# Reading a minibinder's interface with a Phytophthora gag domain

The surface this binder covers is mostly helical, with nonpolar side chains lying among charged ones. It belongs to the target, a retrotransposon gag domain-containing protein from Phytophthora. The binder has 70 residues and two helices joined by a loop.

Target: MKFDTGAEDLPVDTNMSTGSPNTGATHVAREDCLHLADPEWEALQRLSTVIGEAAVATMLRTLSPTEQHGVALGFIMKEQRETAARATVSTPSTPRVESLKLHVNSYVGREGEPLLRWLVEVDTAITARRIVDPLSKVAFAMSCLGGRARSWAYGRRLTDPTCFSTYEVFKEELRQAFEPPQNEFRSRAEFLDLQQGKHDVHAYAQRARYLVSNIVTNPIDEATKVVTFMKGLKDGPVKTYLFREYPSTLESAITLAMQEEFSLRQAKLHVNVPLPMPRPTVKPTGGPEPMDLSSATAAG

Starting binder: NEELLLAAARFLAFPARFFISIEEEYEASSDDDDGGMTEEEYREQLLDAADFAEDAIDFIREQLRRQRRQ

Modelled complex:
């Protein structure tokens, strides 16, 4: 409402727009856009039902005539695809021809997706297409994004209209957002494939702690840390014990593993020496003996 | 609100520039073999550009709806 109503005072398009013709500050007449063909103008009027008259009017006042043509064409093609899709269920992606030239796969930003290789492919395509305008280079690169990488780029641009002022700035921001630090990337790969091998449990546990300490941007959840640590243990009584106890955190798993290894080592020493002592009682779990079984069954 | 409208308008320039670059590349091509764009590549690029435009328009619509709720 224009305030509810309309148009008297200051609006710029005040909040409540009621008849579109009455909001003269935001109105753009057909006669002001004679550079657009009638189908293009009509497409922009349909677009205004999607994003609002004020947004379309703003677009018509701020974009060049060539850019306005491109927006109208894009919406027309979107509509044509929607009409075609109703016969075959929405087709989410374009059919892909194995083009001999400069095909660039979408980069979606999944962990491990090779960003730097993708950037080389985009660079090559920009050069081969002879795109020289800085913002047109960014537009091409953005068209090659998908998934959360596309959502990231759209959000950045919408909240800061001056971002991505050049293609080089765009590439750097994309790398900062999606390329993990090299040390963290290497540590994640090594941790997920970690094996005890010939090392004792203490050395194995310290390696696990070190690798996890390097993984800060996208932390691994505790359940995954625990499973990774346990499955990498050497087959034997320590591994069997941990899979029975199934601790909930990496630190608990390390504590139990070191305690069990120490107890096994002490039992071996006592077999070789006249027996003196009760069984090793380093707490094999975090709780008292009776409670250990309760915890295992109750907590899960 | 007015700042979001300006940002949305400037954002629509990106899919529009992609369409423009495709048109310019195709118009500069002959059907010779100096590495121009074929009609099939042109059609594929237009479909990619339509995907970009659709996603951009949908994103703007959602942002404008969120602003109105505020």
């Amino acid at each position: 409402m224009k305030f509810d109503t309309g148009a008297e005072d200051l609006p710029v398009d005040t909040n409540m727009s009621t008849g579109s013709p009455n909001t003269g500050a935001t109105h753009v007449a057909r006669e002001d856009c004679l550079h657009l063909a009638d189908p293009e103008w009509e497409a922009l009027q349909r677009l205004s039902t999607v994003i609002g008259e004020a947004a379309v009017a703003t677009m018509l006042r701020t974009l060049s005539p060539t850019e306005q043509h491109g927006v109208a064409l894009g919406f027309i093609m979107k509509e044509q695809r929607e009409t075609a899709a109703r016969a075959t269920v929405s087709t989410p992606s374009t059919p892909r021809v194995e083009s001999l030239k400069l095909h660039v796969n979408s980069y979606v930003g999944r962990e491990g997706e090779p960003l730097l290789r993708w950037l080389v492919e985009v660079d090559t395509a920009i050069t081969a297409r002879r795109i020289v305008d800085p913002l047109s280079k960014v537009a091409f690169a953005m068209s090659c994004l998908g998934g959360r990488a596309r959502s990231w780029a759209y959000g950045r641009r919408l909240t800061d209209p001056t971002c991505f002022s050049t293609y080089e700035v765009f590439k750097e921001e994309l790398r900062q957002a999606f390329e993990p630090p090299q040390n963290e990337f290497r540590s994640r790969a090594e941790f997920l494939d970690l094996q005890q091998g010939k090392h004792d449990v203490h050395a194995y546990a310290q390696r696990a702690r070190y690798l996890v300490s390097n993984i800060v941007t996208n932390p691994i959840d505790e359940a995954t840390k625990v499973v990774t640590f346990m499955k990498g243990l050497k087959d034997g009584p320590v591994k069997t014990y941990l899979f029975r106890e199934y601790p909930s955190t990496l630190e608990s798993a390390i504590t139990l593993a070191m305690q069990e290894e120490f107890s096994l080592r002490q039992a071996k020493l006592h077999v070789n020496v006249p027996l003196p002592m009760p069984r090793p009682t380093v707490k094999p779990t975090g709780g008292p003996e009776p409670m250990d079984l309760s915890s295992a069954t109750a907590a899960g | 609100n007015e700042e979001l409208l300006l940002a949305a308008a400037r954002f629509l320039a990106f899919p529009a520039r992609f369409f423009i670059s495709i048109e310019e590349e195709y118009e500069a091509s002959s059907d010779d073999d100096d590495g121009g764009m074929t009609e099939e590549e042109y059609r594929e690029q237009l479909l990619d550009a339509a995907d970009f435009a659709e996603d951009a328009i949908d994103f703007i619509r959602e942002q404008l709806r969120r602003q109105r709720r505020q």

Every structure here is computed rather than measured, as is every verdict on whether a change strengthens, weakens or preserves binding. Each mutant changes one binder residue in the template, the best design so far.

## F52K

Q: F52, in binder helix 2, rests against target A139, M142, S143 and Y154. With F52K, is the binder predicted to become less sticky?

A: Yes, far less, and the model cannot place it reliably. Lysine probably puts a charge where these largely nonpolar neighbors favor a ring.

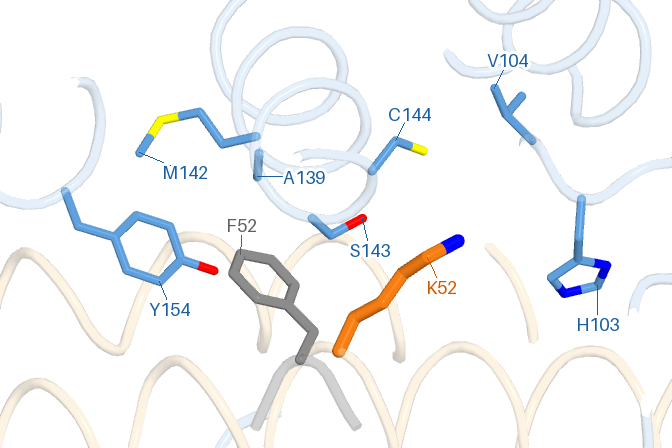
F52K near target A139, M142, S143 and Y154, with the old side chain gray, the new one orange and target residues blue. Dashes in these pictures mark polar contacts in a single prediction; the description keeps to bonds found in a majority of the models.

## G35V

Q: G35, in the binder's loop, makes a backbone hydrogen bond to target K101. How does G35V fare against the template?

A: About equally, by prediction, so the template stays. V35 only grazes target R130, and binder D55 loses its packing against target Y154. The hydrogen bond seems dispensable.

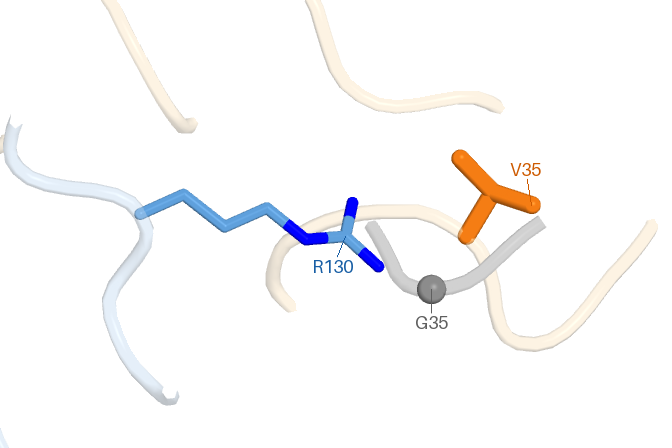
G35V beside target R130, with the old binder laid onto the new pose.

## A50I

Q: A50, in helix 2, touches target M77. Does predicted binding rise after A50I?

A: No, it falls, and the pose becomes uncertain. Branched isoleucine may need more room than this spot offers.

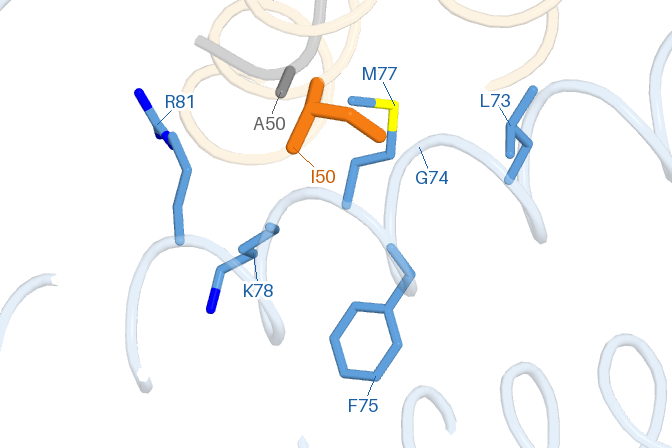
A50I near target G74, M77 and K78, with the mutant laid onto the template's pose.

## A16E

Q: A16, in helix 1, nestles against target E67, G70 and V71. Should we expect A16E to make the binder less sticky?

A: Yes, far less, with no dependable pose. Glutamate probably crowds a close approach between helices while bringing its charge near the like-charged E67.

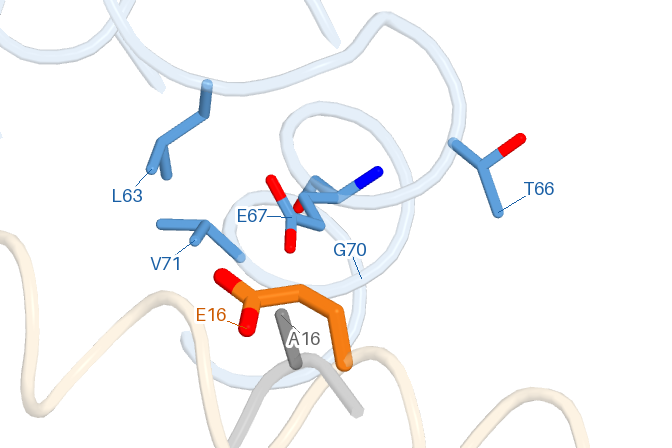
A16E near target E67, G70 and V71, with the mutant laid onto the template's pose.

## D55G

Q: D55, in helix 2, forms a salt bridge with target R150 and leans on Y154. How does D55G compare with the template?

A: It is predicted to fare about equally and is not kept. G55 hardly reaches either residue, and binder L4 loses target L158. However, binder D51 now pairs with R150, and binder A50 meets target R81. The replacement bridge may offset the losses.

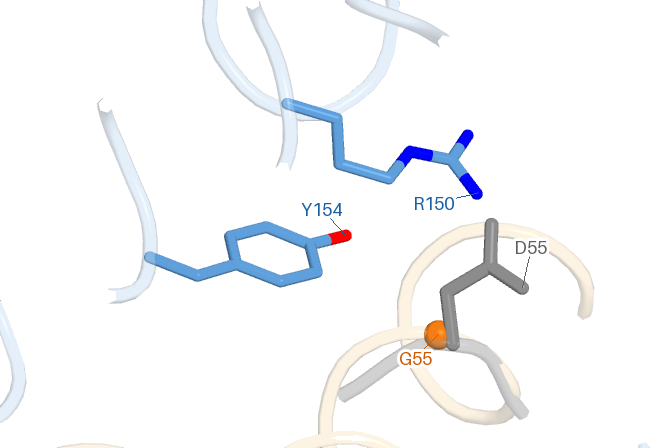
D55G beside target R150 and Y154.

## L64V

Q: L64, late in helix 2, lies against target I51. Does computed binding rise after L64V?

A: No, it drops, and the binder's placement is in doubt. Valine is also nonpolar, but it may be too short to reach I51, and it favors helices less than leucine does.

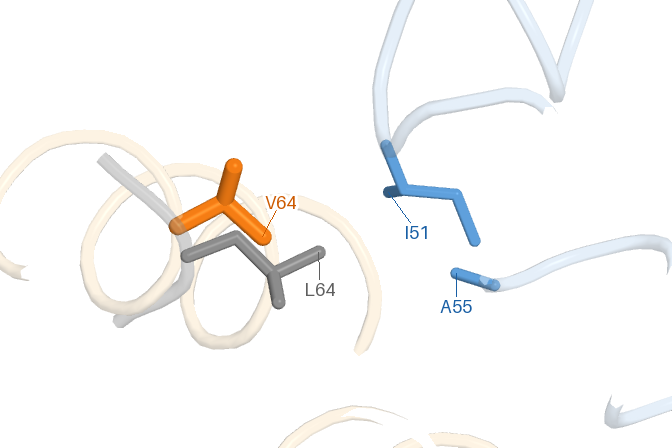
L64V near target I51 and A55.

## F11E

Q: F11, in helix 1, sits among target M142, Y154, R157 and L158. Is F11E predicted to be less sticky?

A: Yes, by a wide margin, and no trustworthy pose emerges. Glutamate could in principle pair with R157, but that apparently cannot replace a ring's nonpolar packing.

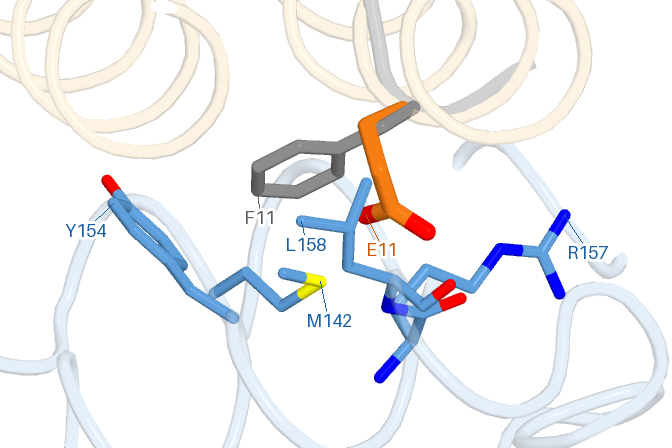
F11E among target M142, Y154, R157 and L158, with the mutant laid onto the template's pose.

## F18E

Q: F18, in helix 1, contacts target F140 and S143. How does F18E fare against the template?

A: Far better, the prediction says, and it becomes the template. E18 still touches F140 and forms a salt bridge with target R129. Binder Q45 gives up its hydrogen bond to R129, while binder A50 gains contact with target R81. The likely benefit is that glutamate's carbon stem retains some packing while its tip reaches a positive partner.

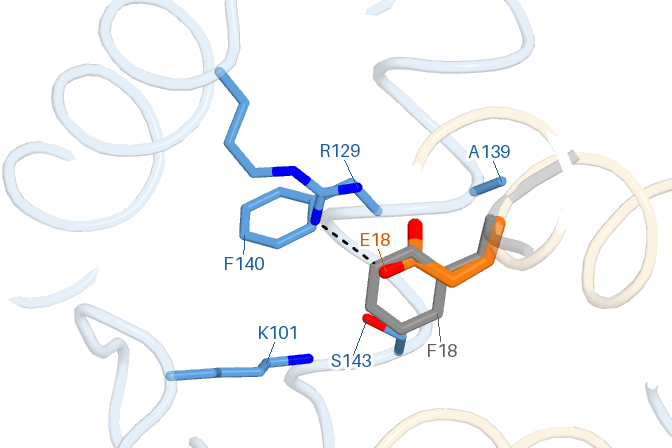
F18E near target R129, F140 and S143.

## I57L

Q: I57, in helix 2, fits against target L47 and F75. Does modelled binding rise when I57L joins F18E?

A: No, it falls steeply, leaving no reliable pose. Leucine matches isoleucine in size but branches farther from the backbone, so shape seems to matter here.

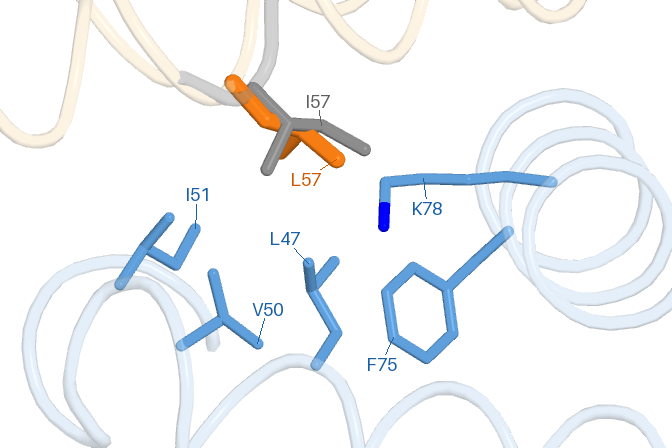
I57L near target L47, I51 and F75.

## R17T

Q: R17, in helix 1, forms salt bridges with target E67 and D133, touches L135 and S136, and hydrogen-bonds to S136. Is the binder expected to be less sticky with R17T?

A: Yes, much less, and its position is unresolved. Short, neutral threonine presumably cannot link the acidic residues as arginine does.

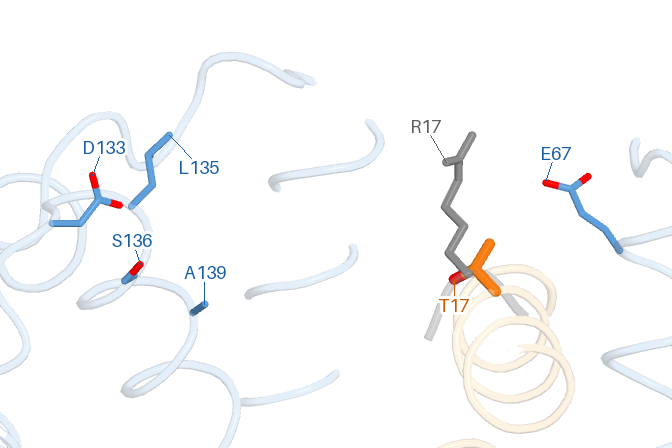
R17T near target E67, D133, L135 and S136.

## D48L

Q: D48, in helix 2, only brushes target R96 and E98. How does D48L measure up to the template?

A: It fares far worse in the prediction. L48 merely skims target V97 and L100, while binder A13 loses target L63 and binder A50 loses target R81. Such light contacts do not explain so large a drop, though losing a negative charge near basic residues may contribute.

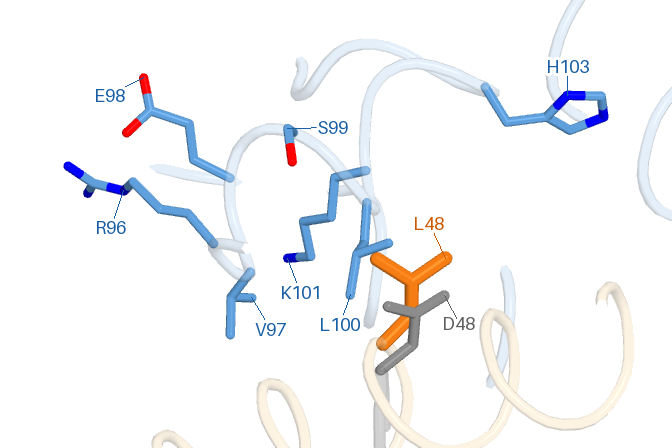
D48L near target R96, V97, E98, L100 and K101.

## F52D

Q: In the current template, binder F52 contacts target M142, S143 and Y154. Does predicted binding rise after F52D?

A: No, it falls sharply, with no convincing pose. Both charges have now been costly here, which suggests that the site needs nonpolar bulk.

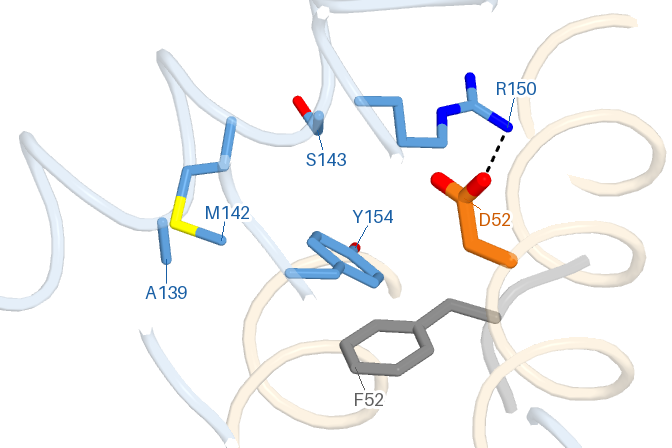
F52D near target M142, S143, R150 and Y154.

## A53F

Q: A53, in helix 2, faces target G74. With A53F, is the binder predicted to become less sticky?

A: No, it becomes stickier, and A53F joins F18E in the template. F53 spreads over target V71, G74, F75 and K78. Binder I57 trades target F75 for I51, and binder A13 loses target L63. The ring probably fills space that alanine left empty over the glycine.

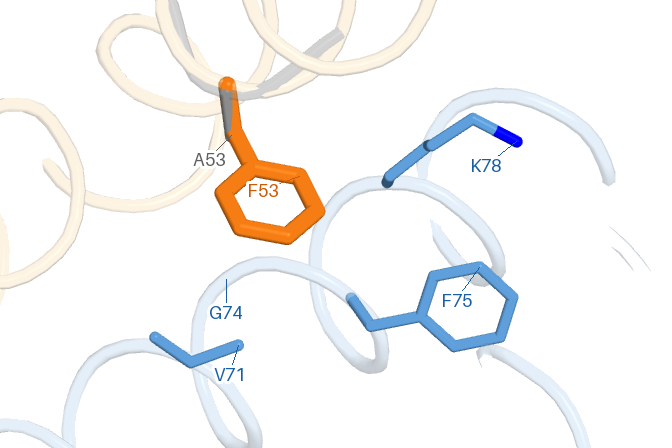
A53F among target V71, G74, F75 and K78.

## R61E

Q: R61, in helix 2, lies along target V50. How does R61E fare against the template?

A: It is predicted to fare far worse. E61 scarcely meets V50, and the binder shifts. Binder I20 gains target H69, but binder L4 and F14 lose target L158 and A139 respectively, and E18's bridge to target R129 breaks. Arginine's long stem may help seat the helix, though reversing the charge could also matter.

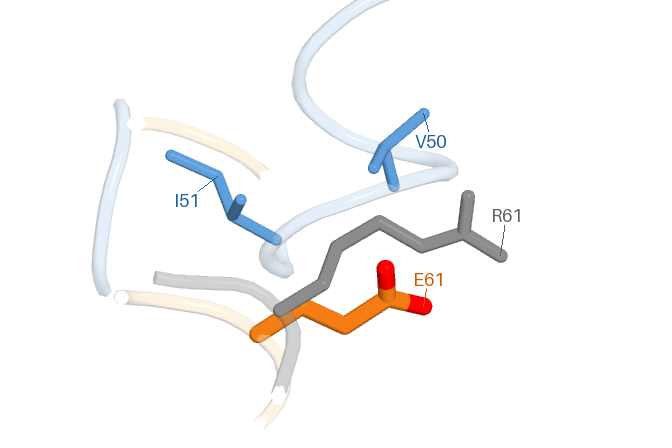
R61E beside target V50 and I51.

## The design as a whole

The best design carries F18E and A53F. Its predicted binding is far better than that of the starting binder, and its interface is modelled with confidence.

Final binder: NEELLLAAARFLAFPAREFISIEEEYEASSDDDDGGMTEEEYREQLLDAADFFEDAIDFIREQLRRQRRQ

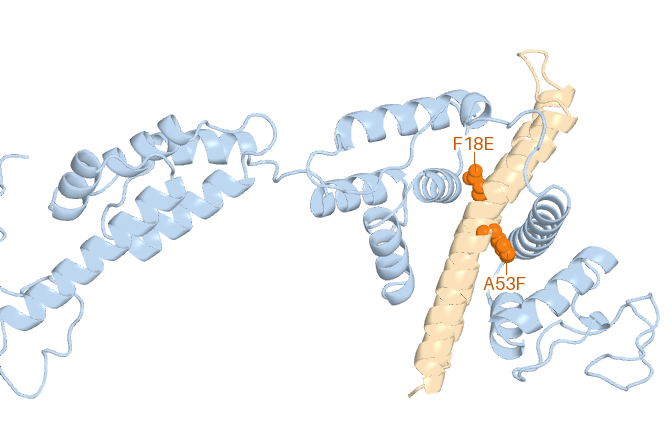
The final complex, with the target pale blue, the binder pale orange and the side chains that differ from the start as orange spheres.

## What this target wants

The predictions favor aromatic rings at binder positions 11 and 52, against the patch around target Y154, and at 53, over target G74 and F75. Near target I51, they prefer isoleucine to leucine at binder 57, and leucine to valine at 64. Binder 16 and 50 do better as alanine than with the larger residues tried.

Charge is favored where it has a partner: binder R17 with target E67 and D133, and binder E18 with target R129. Binder D48, which pairs with target K101 in the final model, and binder R61 are also worth keeping. Binder 35 and 55 each tolerate the change tried.

The models argue against charge at binder 11, 16 and 52, and against assuming that a similar side chain or a lightly touching position makes a change harmless.